A conserved serine at the start of a helix is the landmark of acyl carrier protein, for it holds the phosphopantetheine arm on which acyl chains travel. Our target is such a protein from Pseudomonadota, and its partner is a helical minibinder of 94 residues.

Target sequence: MQRESIVKVVGAVIGKVVSRDIGDASENTALFDDINLDSTSILEVLLGLEDEFRIEIDPDDLDMDSFRTIGSLADYVEARRPLSLGGE

Starting binder sequence: MSRREEIKERLLAAAREFLERLRNGEGPPLRLILEFHSAMVEILDENEEDVDDDFLDEVFSDIAELVEAAGARRSPYARDAFRLIASLFGLAAQ

Predicted complex (target, then binder):
Amino acid sequence: MQRESIVKVVGAVIGKVVSRDIGDASENTALFDDINLDSTSILEVLLGLEDEFRIEIDPDDLDMDSFRTIGSLADYVEARRPLSLGGE
Amino acid sequence: MSRREEIKERLLAAAREFLERLRNGEGPPLRLILEFHSAMVEILDENEEDVDDDFLDEVFSDIAELVEAAGARRSPYARDAFRLIASLFGLAAQ
């Protein structure tokens, strides 16, 4: 999956959690300042990312940089995606 | 028992439950963290007029003591989970 697709899926998860379309969001969109996510919504987004990308998010791997922007969430996901044999 | 003490006991009870479930492996850590955080938010929202920043500092200090007493080897995610929750409430030490 290309990075552009990962960014779109991250945005879709966030939109689902906040119950609105954030289709004009970009990698630089700030989660707290631009989207106004609250603390419960951040945790719900992380759970949604686990489901969408089939990853397990470990609390000891998270830091404040992971919550800065859509791009930083996409970076986290890219680093933790399981490798697919045969291109899947 | 004063109202503030009742609220604090509910918050500490939620913390003890979280630590026990984490120690017992009763789910993915992130799910347990969400459930603990949601329980705290619900209790604080129900009692908004009875809580302030000094009360929250006291509560998080007491929860930190519970986390340290549980020991990192018996609850390997407890310290990191607590730090994440405290950061989400704006109480991170730094």

The serine is the target's Ser39. The binder's second and fourth helices cover it, the nonpolar Leu43, Leu46 and Leu47 beyond it, and an acidic stretch around Pro59. Each variant is made from, and compared with, the best design so far, called the parent. All structures and binding effects here are model predictions, and experiments might show otherwise.

## Variant 1: positions 7, 37 and 82

This variant has valine in place of Ile7, alanine in place of His37 and arginine in place of Phe82. Only His37 touches the target steadily, hydrogen-bonding to its Ser39 and Thr40 and resting against Leu43. Predicted affinity falls sharply, and no reliable complex emerges. Alanine cannot make those hydrogen bonds, though the other changes could also disturb the binder's fold.

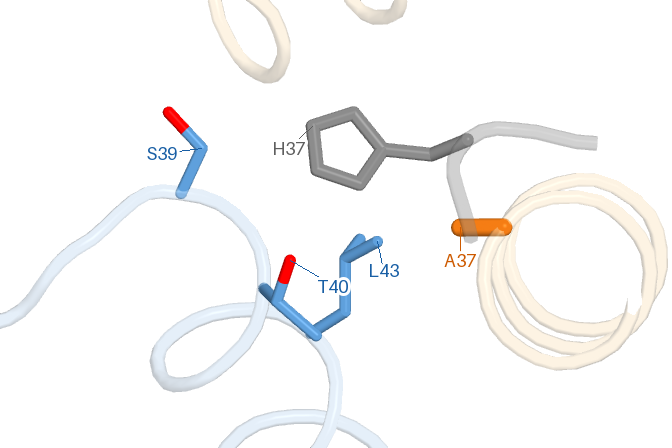
Alanine in place of His37, with the old side chain gray, the new one orange and the target's Ser39, Thr40 and Leu43 blue. Throughout, dashed lines are the polar contacts of just the one model drawn; the text follows the consensus of the predictions, so the two can differ.

## Variant 2: positions 37, 77 and 88

Next come threonine in place of His37, asparagine in place of Tyr77 and tyrosine in place of Leu88. Tyr77 lies against the target's Pro59, and Leu88, like His37, meets its Ser39 and Leu43. The result is a much weaker predicted binder than the parent, with no dependable placement. Threonine may be too short to reach the histidine's partners, and tyrosine too bulky for the leucine's space.

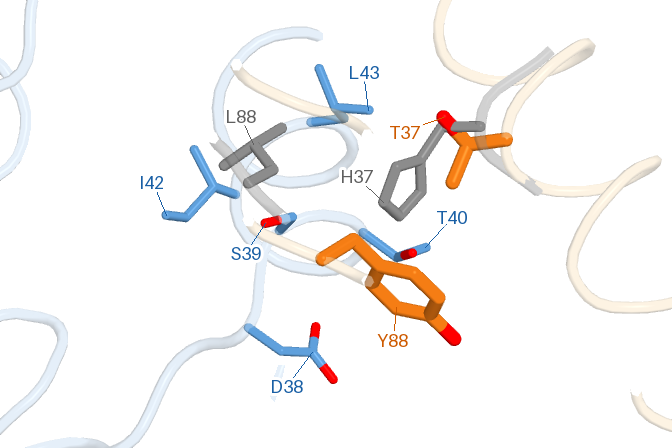
Tyrosine in place of Leu88 and threonine in place of His37, near the target's Ser39, Thr40 and Leu43.

## Variant 3: positions 33, 55 and 87

Here the binder has alanine in place of Ile33, leucine in place of Phe55 and lysine in place of Ser87. Ile33 contacts the target's Leu43 and Pro59, Ser87 grazes its Met64, and Phe55 has no lasting contact. Together the changes yield a looser modelled binder, whose position is uncertain. A charged lysine may suit the methionine poorly, but the effects cannot be separated.

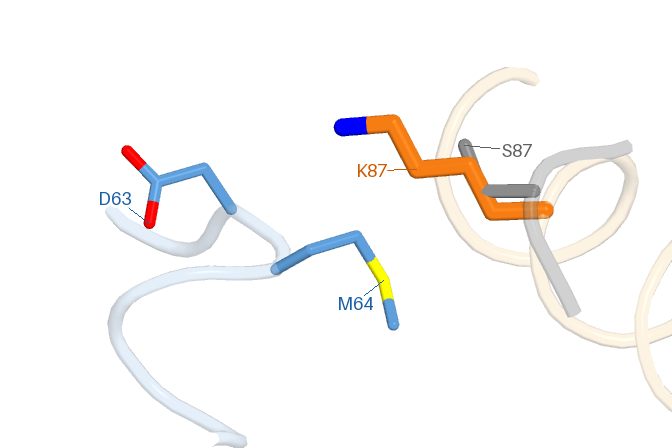
Lysine in place of Ser87, beside the target's Asp63 and Met64.

## Variant 4: positions 30 and 77

The changes are tyrosine in place of Leu30 and lysine in place of Tyr77. Leu30 nestles among the target's Leu46, Leu47, Glu50 and Ile57, while Tyr77 covers its Pro59. Against the parent, computed affinity is far lower, and the binding geometry is unresolved. A large ring may not fit the leucine's niche, and lysine offers the proline no flat face.

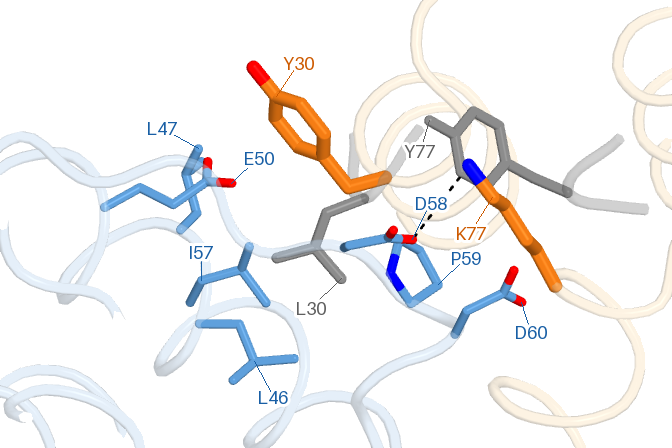
Tyrosine in place of Leu30 and lysine in place of Tyr77, with target residues including Leu46, Leu47, Ile57 and Pro59.

## Variant 5: positions 37, 77 and 80

Alanine in place of His37 returns, with arginine in place of Tyr77 and isoleucine in place of Asp80. His37 bonds to the target's Ser39 and Thr40, Tyr77 meets Pro59, and Asp80 sits against the like-charged Asp60. Predicted affinity decreases, and the complex is poorly defined. Any relief of charge repulsion apparently fails to offset the loss of the histidine and tyrosine.

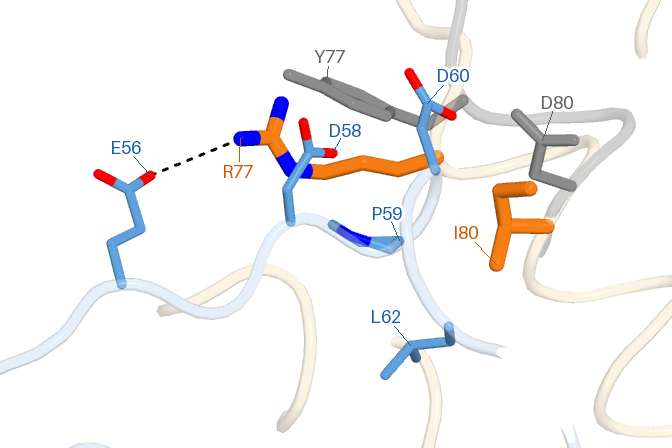
Isoleucine in place of Asp80 and arginine in place of Tyr77, near the target's Asp58, Pro59 and Asp60.

## Variant 6: positions 33, 37 and 84

This variant carries phenylalanine in place of Ile33, leucine in place of His37 and phenylalanine in place of Leu84. Ile33 and His37 both touch the target's Leu43, and Leu84 touches its Phe67. The binder is predicted to be much weaker than its parent and cannot be placed with confidence. The new rings may crowd the interface, and leucine cannot hydrogen-bond to the target's Ser39 or Thr40.

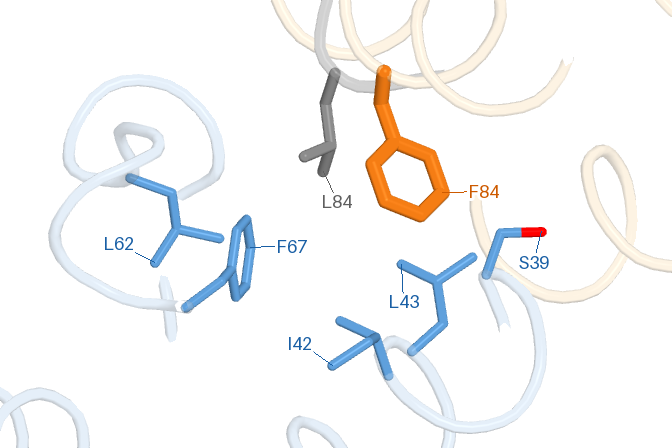
Phenylalanine in place of Leu84, overlaid on the parent's pose near the target's Leu43, Leu62 and Phe67.

## Variant 7: positions 30, 34 and 88

Now the binder has isoleucine in place of Leu30, methionine in place of Leu34 and methionine in place of Leu88. These leucines line the target helix from Ser39 to Glu50, with Leu34 against Leu43, Glu44 and Leu47. The changes yield a far looser predicted binder, without a settled pose. All preserve nonpolar character, so shape probably matters too: isoleucine branches nearer the backbone, and methionine is more flexible.

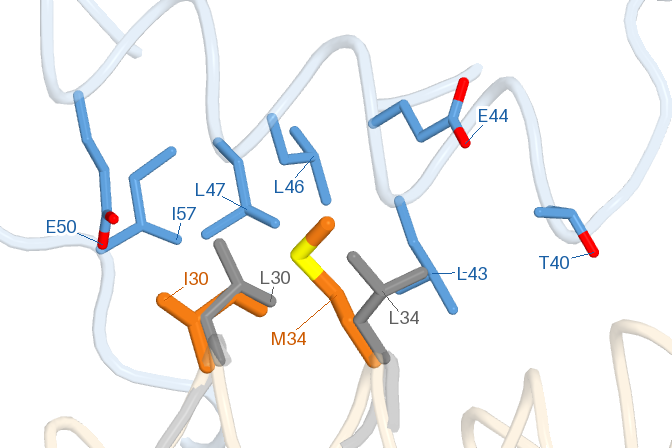
Isoleucine in place of Leu30 and methionine in place of Leu34, overlaid on the parent's pose near the target's Leu43, Leu46 and Leu47.

## Variant 8: positions 33 and 37

Alanine in place of Ile33 is paired with aspartate in place of His37. The isoleucine touches the target's Leu43 and Pro59, and the histidine bonds to its Ser39 and Thr40. Computed affinity is higher, and this variant becomes the parent.

Asp37 keeps hydrogen bonds to both partners and also reaches the backbone of the target's Thr40. The binder's Ala33 only brushes Leu43, while its Leu34 gains contact with Thr40. A carboxylate plausibly suits the start of a helix, where backbone NH groups need acceptors, although neither change is tested alone.

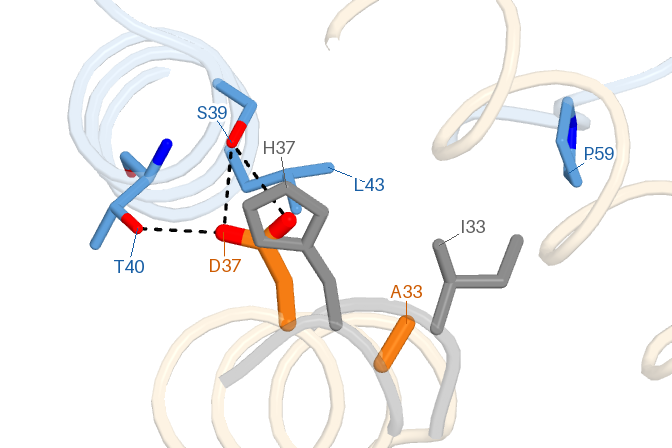
Aspartate in place of His37 and alanine in place of Ile33, with the target's Ser39, Thr40, Leu43 and Pro59.

## Variant 9: positions 30 and 34

This variant has glutamine in place of Leu30 and arginine in place of Leu34. Between them, the two leucines cover the target's Leu43, Leu46 and Leu47 and the neighboring Glu44 and Glu50. Predicted affinity drops steeply, and no trustworthy pose remains. Although the glutamates might welcome arginine, polar groups over the target's leucines probably cost more than they return.

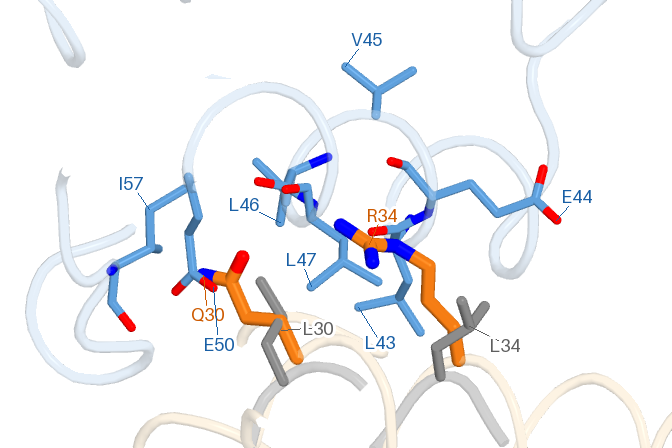
Glutamine in place of Leu30 and arginine in place of Leu34, overlaid on the parent's pose near the target's Leu43, Glu44 and Leu47.

## Variant 10: positions 37, 81 and 87

The changes are arginine in place of Asp37, leucine in place of Ala81 and asparagine in place of Ser87. Asp37 bonds to the target's Ser39 and Thr40, Ala81 skims Pro59, and Ser87 now rests on Met64. The modelled binder is much weaker than the parent, and its placement is unclear. Arginine, a long hydrogen-bond donor, is probably a poor substitute for a compact acceptor.

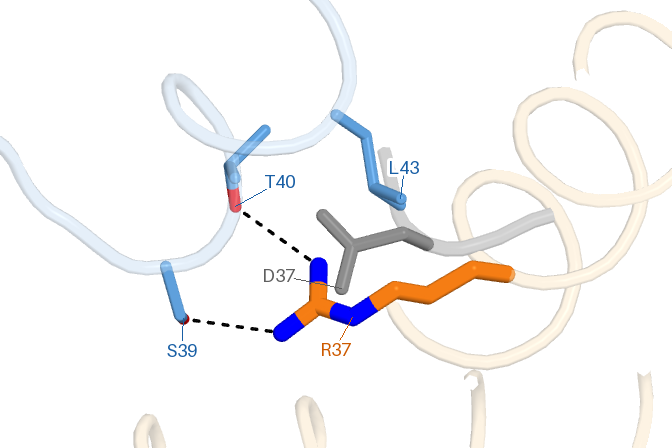
Arginine in place of Asp37, near the target's Ser39, Thr40 and Leu43.

## Variant 11: positions 34, 77 and 89

Here we have phenylalanine in place of Leu34, tryptophan in place of Tyr77 and tyrosine in place of Phe89. Leu34 spans the target's Thr40, Leu43, Glu44 and Leu47, Tyr77 meets Pro59, and Phe89 meets Ser39. The set yields a far looser predicted binder with no convincing pose. Every side chain grows, so crowding is possible, but no single change can be blamed.

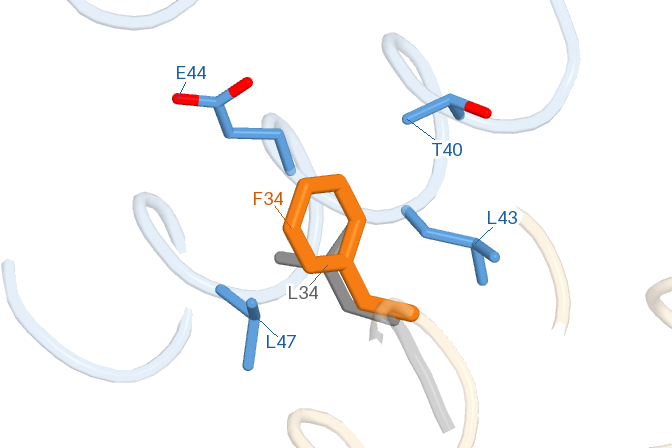
Phenylalanine in place of Leu34, with the target's Thr40, Leu43, Glu44 and Leu47.

## Variant 12: positions 22, 37 and 80

This variant combines valine in place of Leu22, alanine in place of Asp37 and isoleucine in place of Asp80. Leu22 has no steady target contact, Asp37 bonds to the target's Ser39 and Thr40, and Asp80 lies on Pro59 and Asp60, near Asp58. Computed affinity is far lower, and the complex is again ill defined. As in variant 5, removing the repulsion does not appear to compensate for losing the hydrogen bonds.

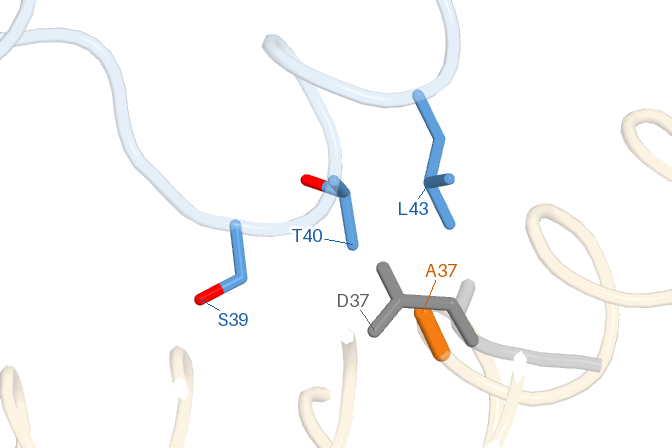
Alanine in place of Asp37, near the target's Ser39, Thr40 and Leu43.

## Variant 13: positions 34, 87 and 90

Next are tyrosine in place of Leu34, phenylalanine in place of Ser87 and alanine in place of Gly90. Leu34 lies along the target helix from Thr40 to Leu47, Ser87 touches Met64, and Gly90 makes no steady contact. Predicted affinity increases, so all three changes are carried forward.

Tyr34 keeps the leucine's contacts and hydrogen-bonds to the target's Glu44, which phenylalanine could not do. Phe87 reaches among the target's Leu43, Leu46, Leu62, Met64 and Phe67, and Ala90 also meets Met64. The pose shifts: the binder's Leu91 gains Ser39 and Ile42 and its Arg83 gains Pro59, while its Leu84 leaves Phe67 and its Asp80 no longer rests on Asp60. Filling the nonpolar hollow and adding a hydrogen bond may both contribute.

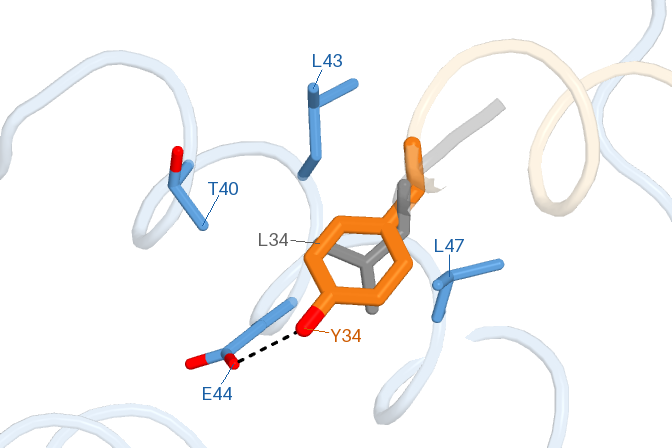
Tyrosine in place of Leu34, with the target's Thr40, Leu43, Glu44 and Leu47.

## Variant 14: positions 38, 64 and 92

The binder now has leucine in place of Ser38, methionine in place of Ala64 and isoleucine in place of Ala92. Ser38 grazes the target's Thr40, and neither alanine has a steady contact. The result is a stronger predicted binder, which becomes the parent.

Leu38 and Ile92 only brush the target's Thr40 and Ser39, respectively, and the new methionine stays off the interface. The binder's Arg83 gains a hydrogen bond to the backbone of Asp60 and its Asp37 settles against Ser39, while Tyr34 loses Thr40 and Phe87 loses Leu43. The new side chains' contacts do not explain the gain, which may be indirect.

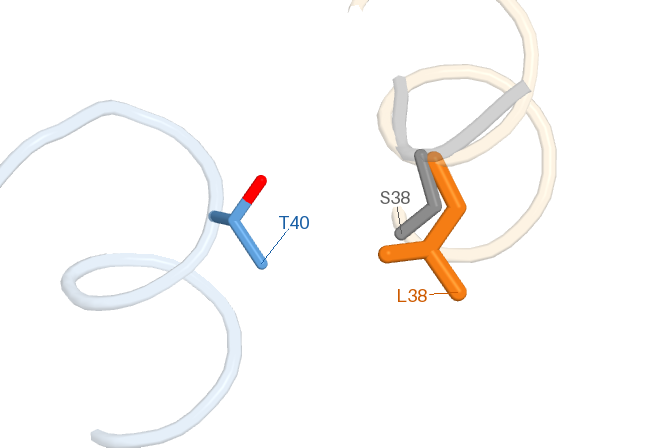
Leucine in place of Ser38, beside the target's Thr40.

## Variant 15: positions 10 and 89

The changes are glutamate in place of Arg10 and tryptophan in place of Phe89, neither of which steadily touches the target in the parent. They yield a far looser modelled binder. Trp89 just reaches the target's Ser39, Glu10 stays clear, and the pose shifts. The binder gains some packing on Ser39 and Thr40, but its Asp37 loses the hydrogen bond to Thr40 and its Leu30 leaves Ile57. Changes outside the interface can, it seems, displace the residues within it.

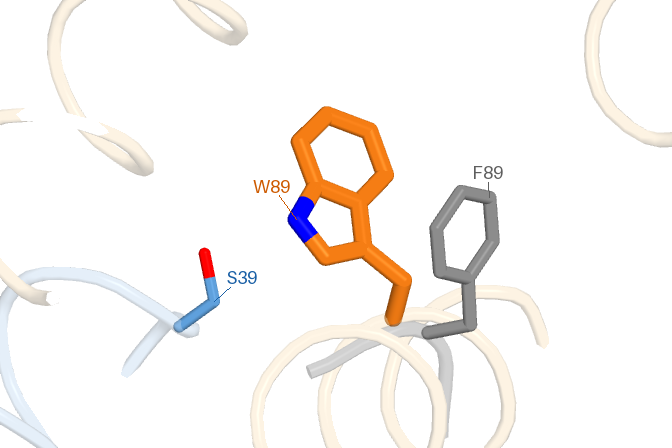
Tryptophan in place of Phe89, beside the target's Ser39.

## Variant 16: positions 30, 34 and 87

This variant has valine in place of Leu30, valine in place of Tyr34 and glutamine in place of Phe87. Leu30 touches the target's Leu46, Leu47 and Ile57, Tyr34 bonds to Glu44, and Phe87 sits among Leu46, Leu62, Met64 and Phe67. Computed affinity is far lower, with no reliable pose. The short valines probably leave gaps, and glutamine puts a polar amide in a nonpolar hollow.

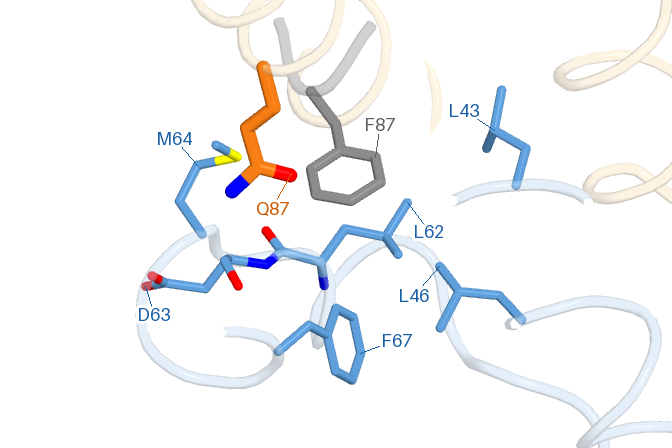
Glutamine in place of Phe87, overlaid on the parent's pose near the target's Leu46, Leu62, Met64 and Phe67.

## What the target asks of a binder

The best design is variant 14, which includes the changes of variants 8 and 13. It is predicted to bind far better than the starting design, through a confidently modelled interface.

Final binder sequence: MSRREEIKERLLAAAREFLERLRNGEGPPLRLAYEFDLAMVEILDENEEDVDDDFLDEVFSDIMELVEAAGARRSPYARDAFRLIAFLFALIAQ

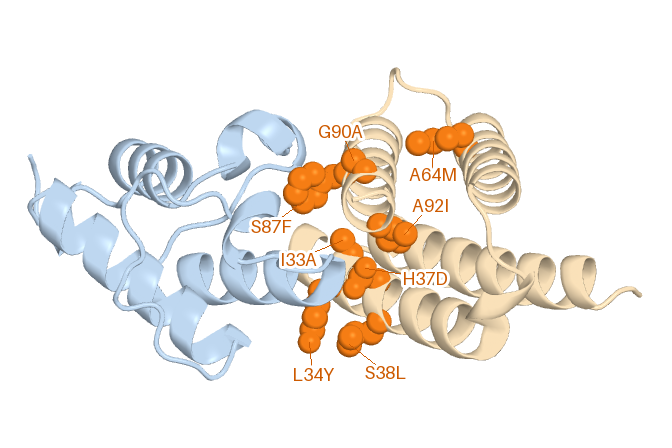
The final complex, with the target pale blue, the binder pale orange and side chains that differ from the start as orange spheres.

The predictions favor a compact hydrogen-bond acceptor at binder position 37, best of all aspartate, facing the target's Ser39 and Thr40. Along the same target helix they favor leucine at position 30, against Leu46, Leu47 and Ile57, and tyrosine at 34, which covers Leu43 and Leu47 while bonding to Glu44.

On the binder's fourth helix, they favor phenylalanine at 87 for the hollow around the target's Leu62, Met64 and Phe67, supported by leucines at 84, 88 and 91. Arginines complement the acidic stretch: the binder's Arg79 forms a salt bridge with Asp60, and its Arg83 bonds to the backbone of Asp60 and Leu62. The binder's Asp80 remains near like charges, and its replacement is never tested alone.

The predictions disfavor nonpolar or positively charged side chains at 37, lysine or amides at 87, and every tested replacement of Leu30, Tyr77, Leu88 or Phe89. Because the changes always come in groups, these preferences are inferences from combinations.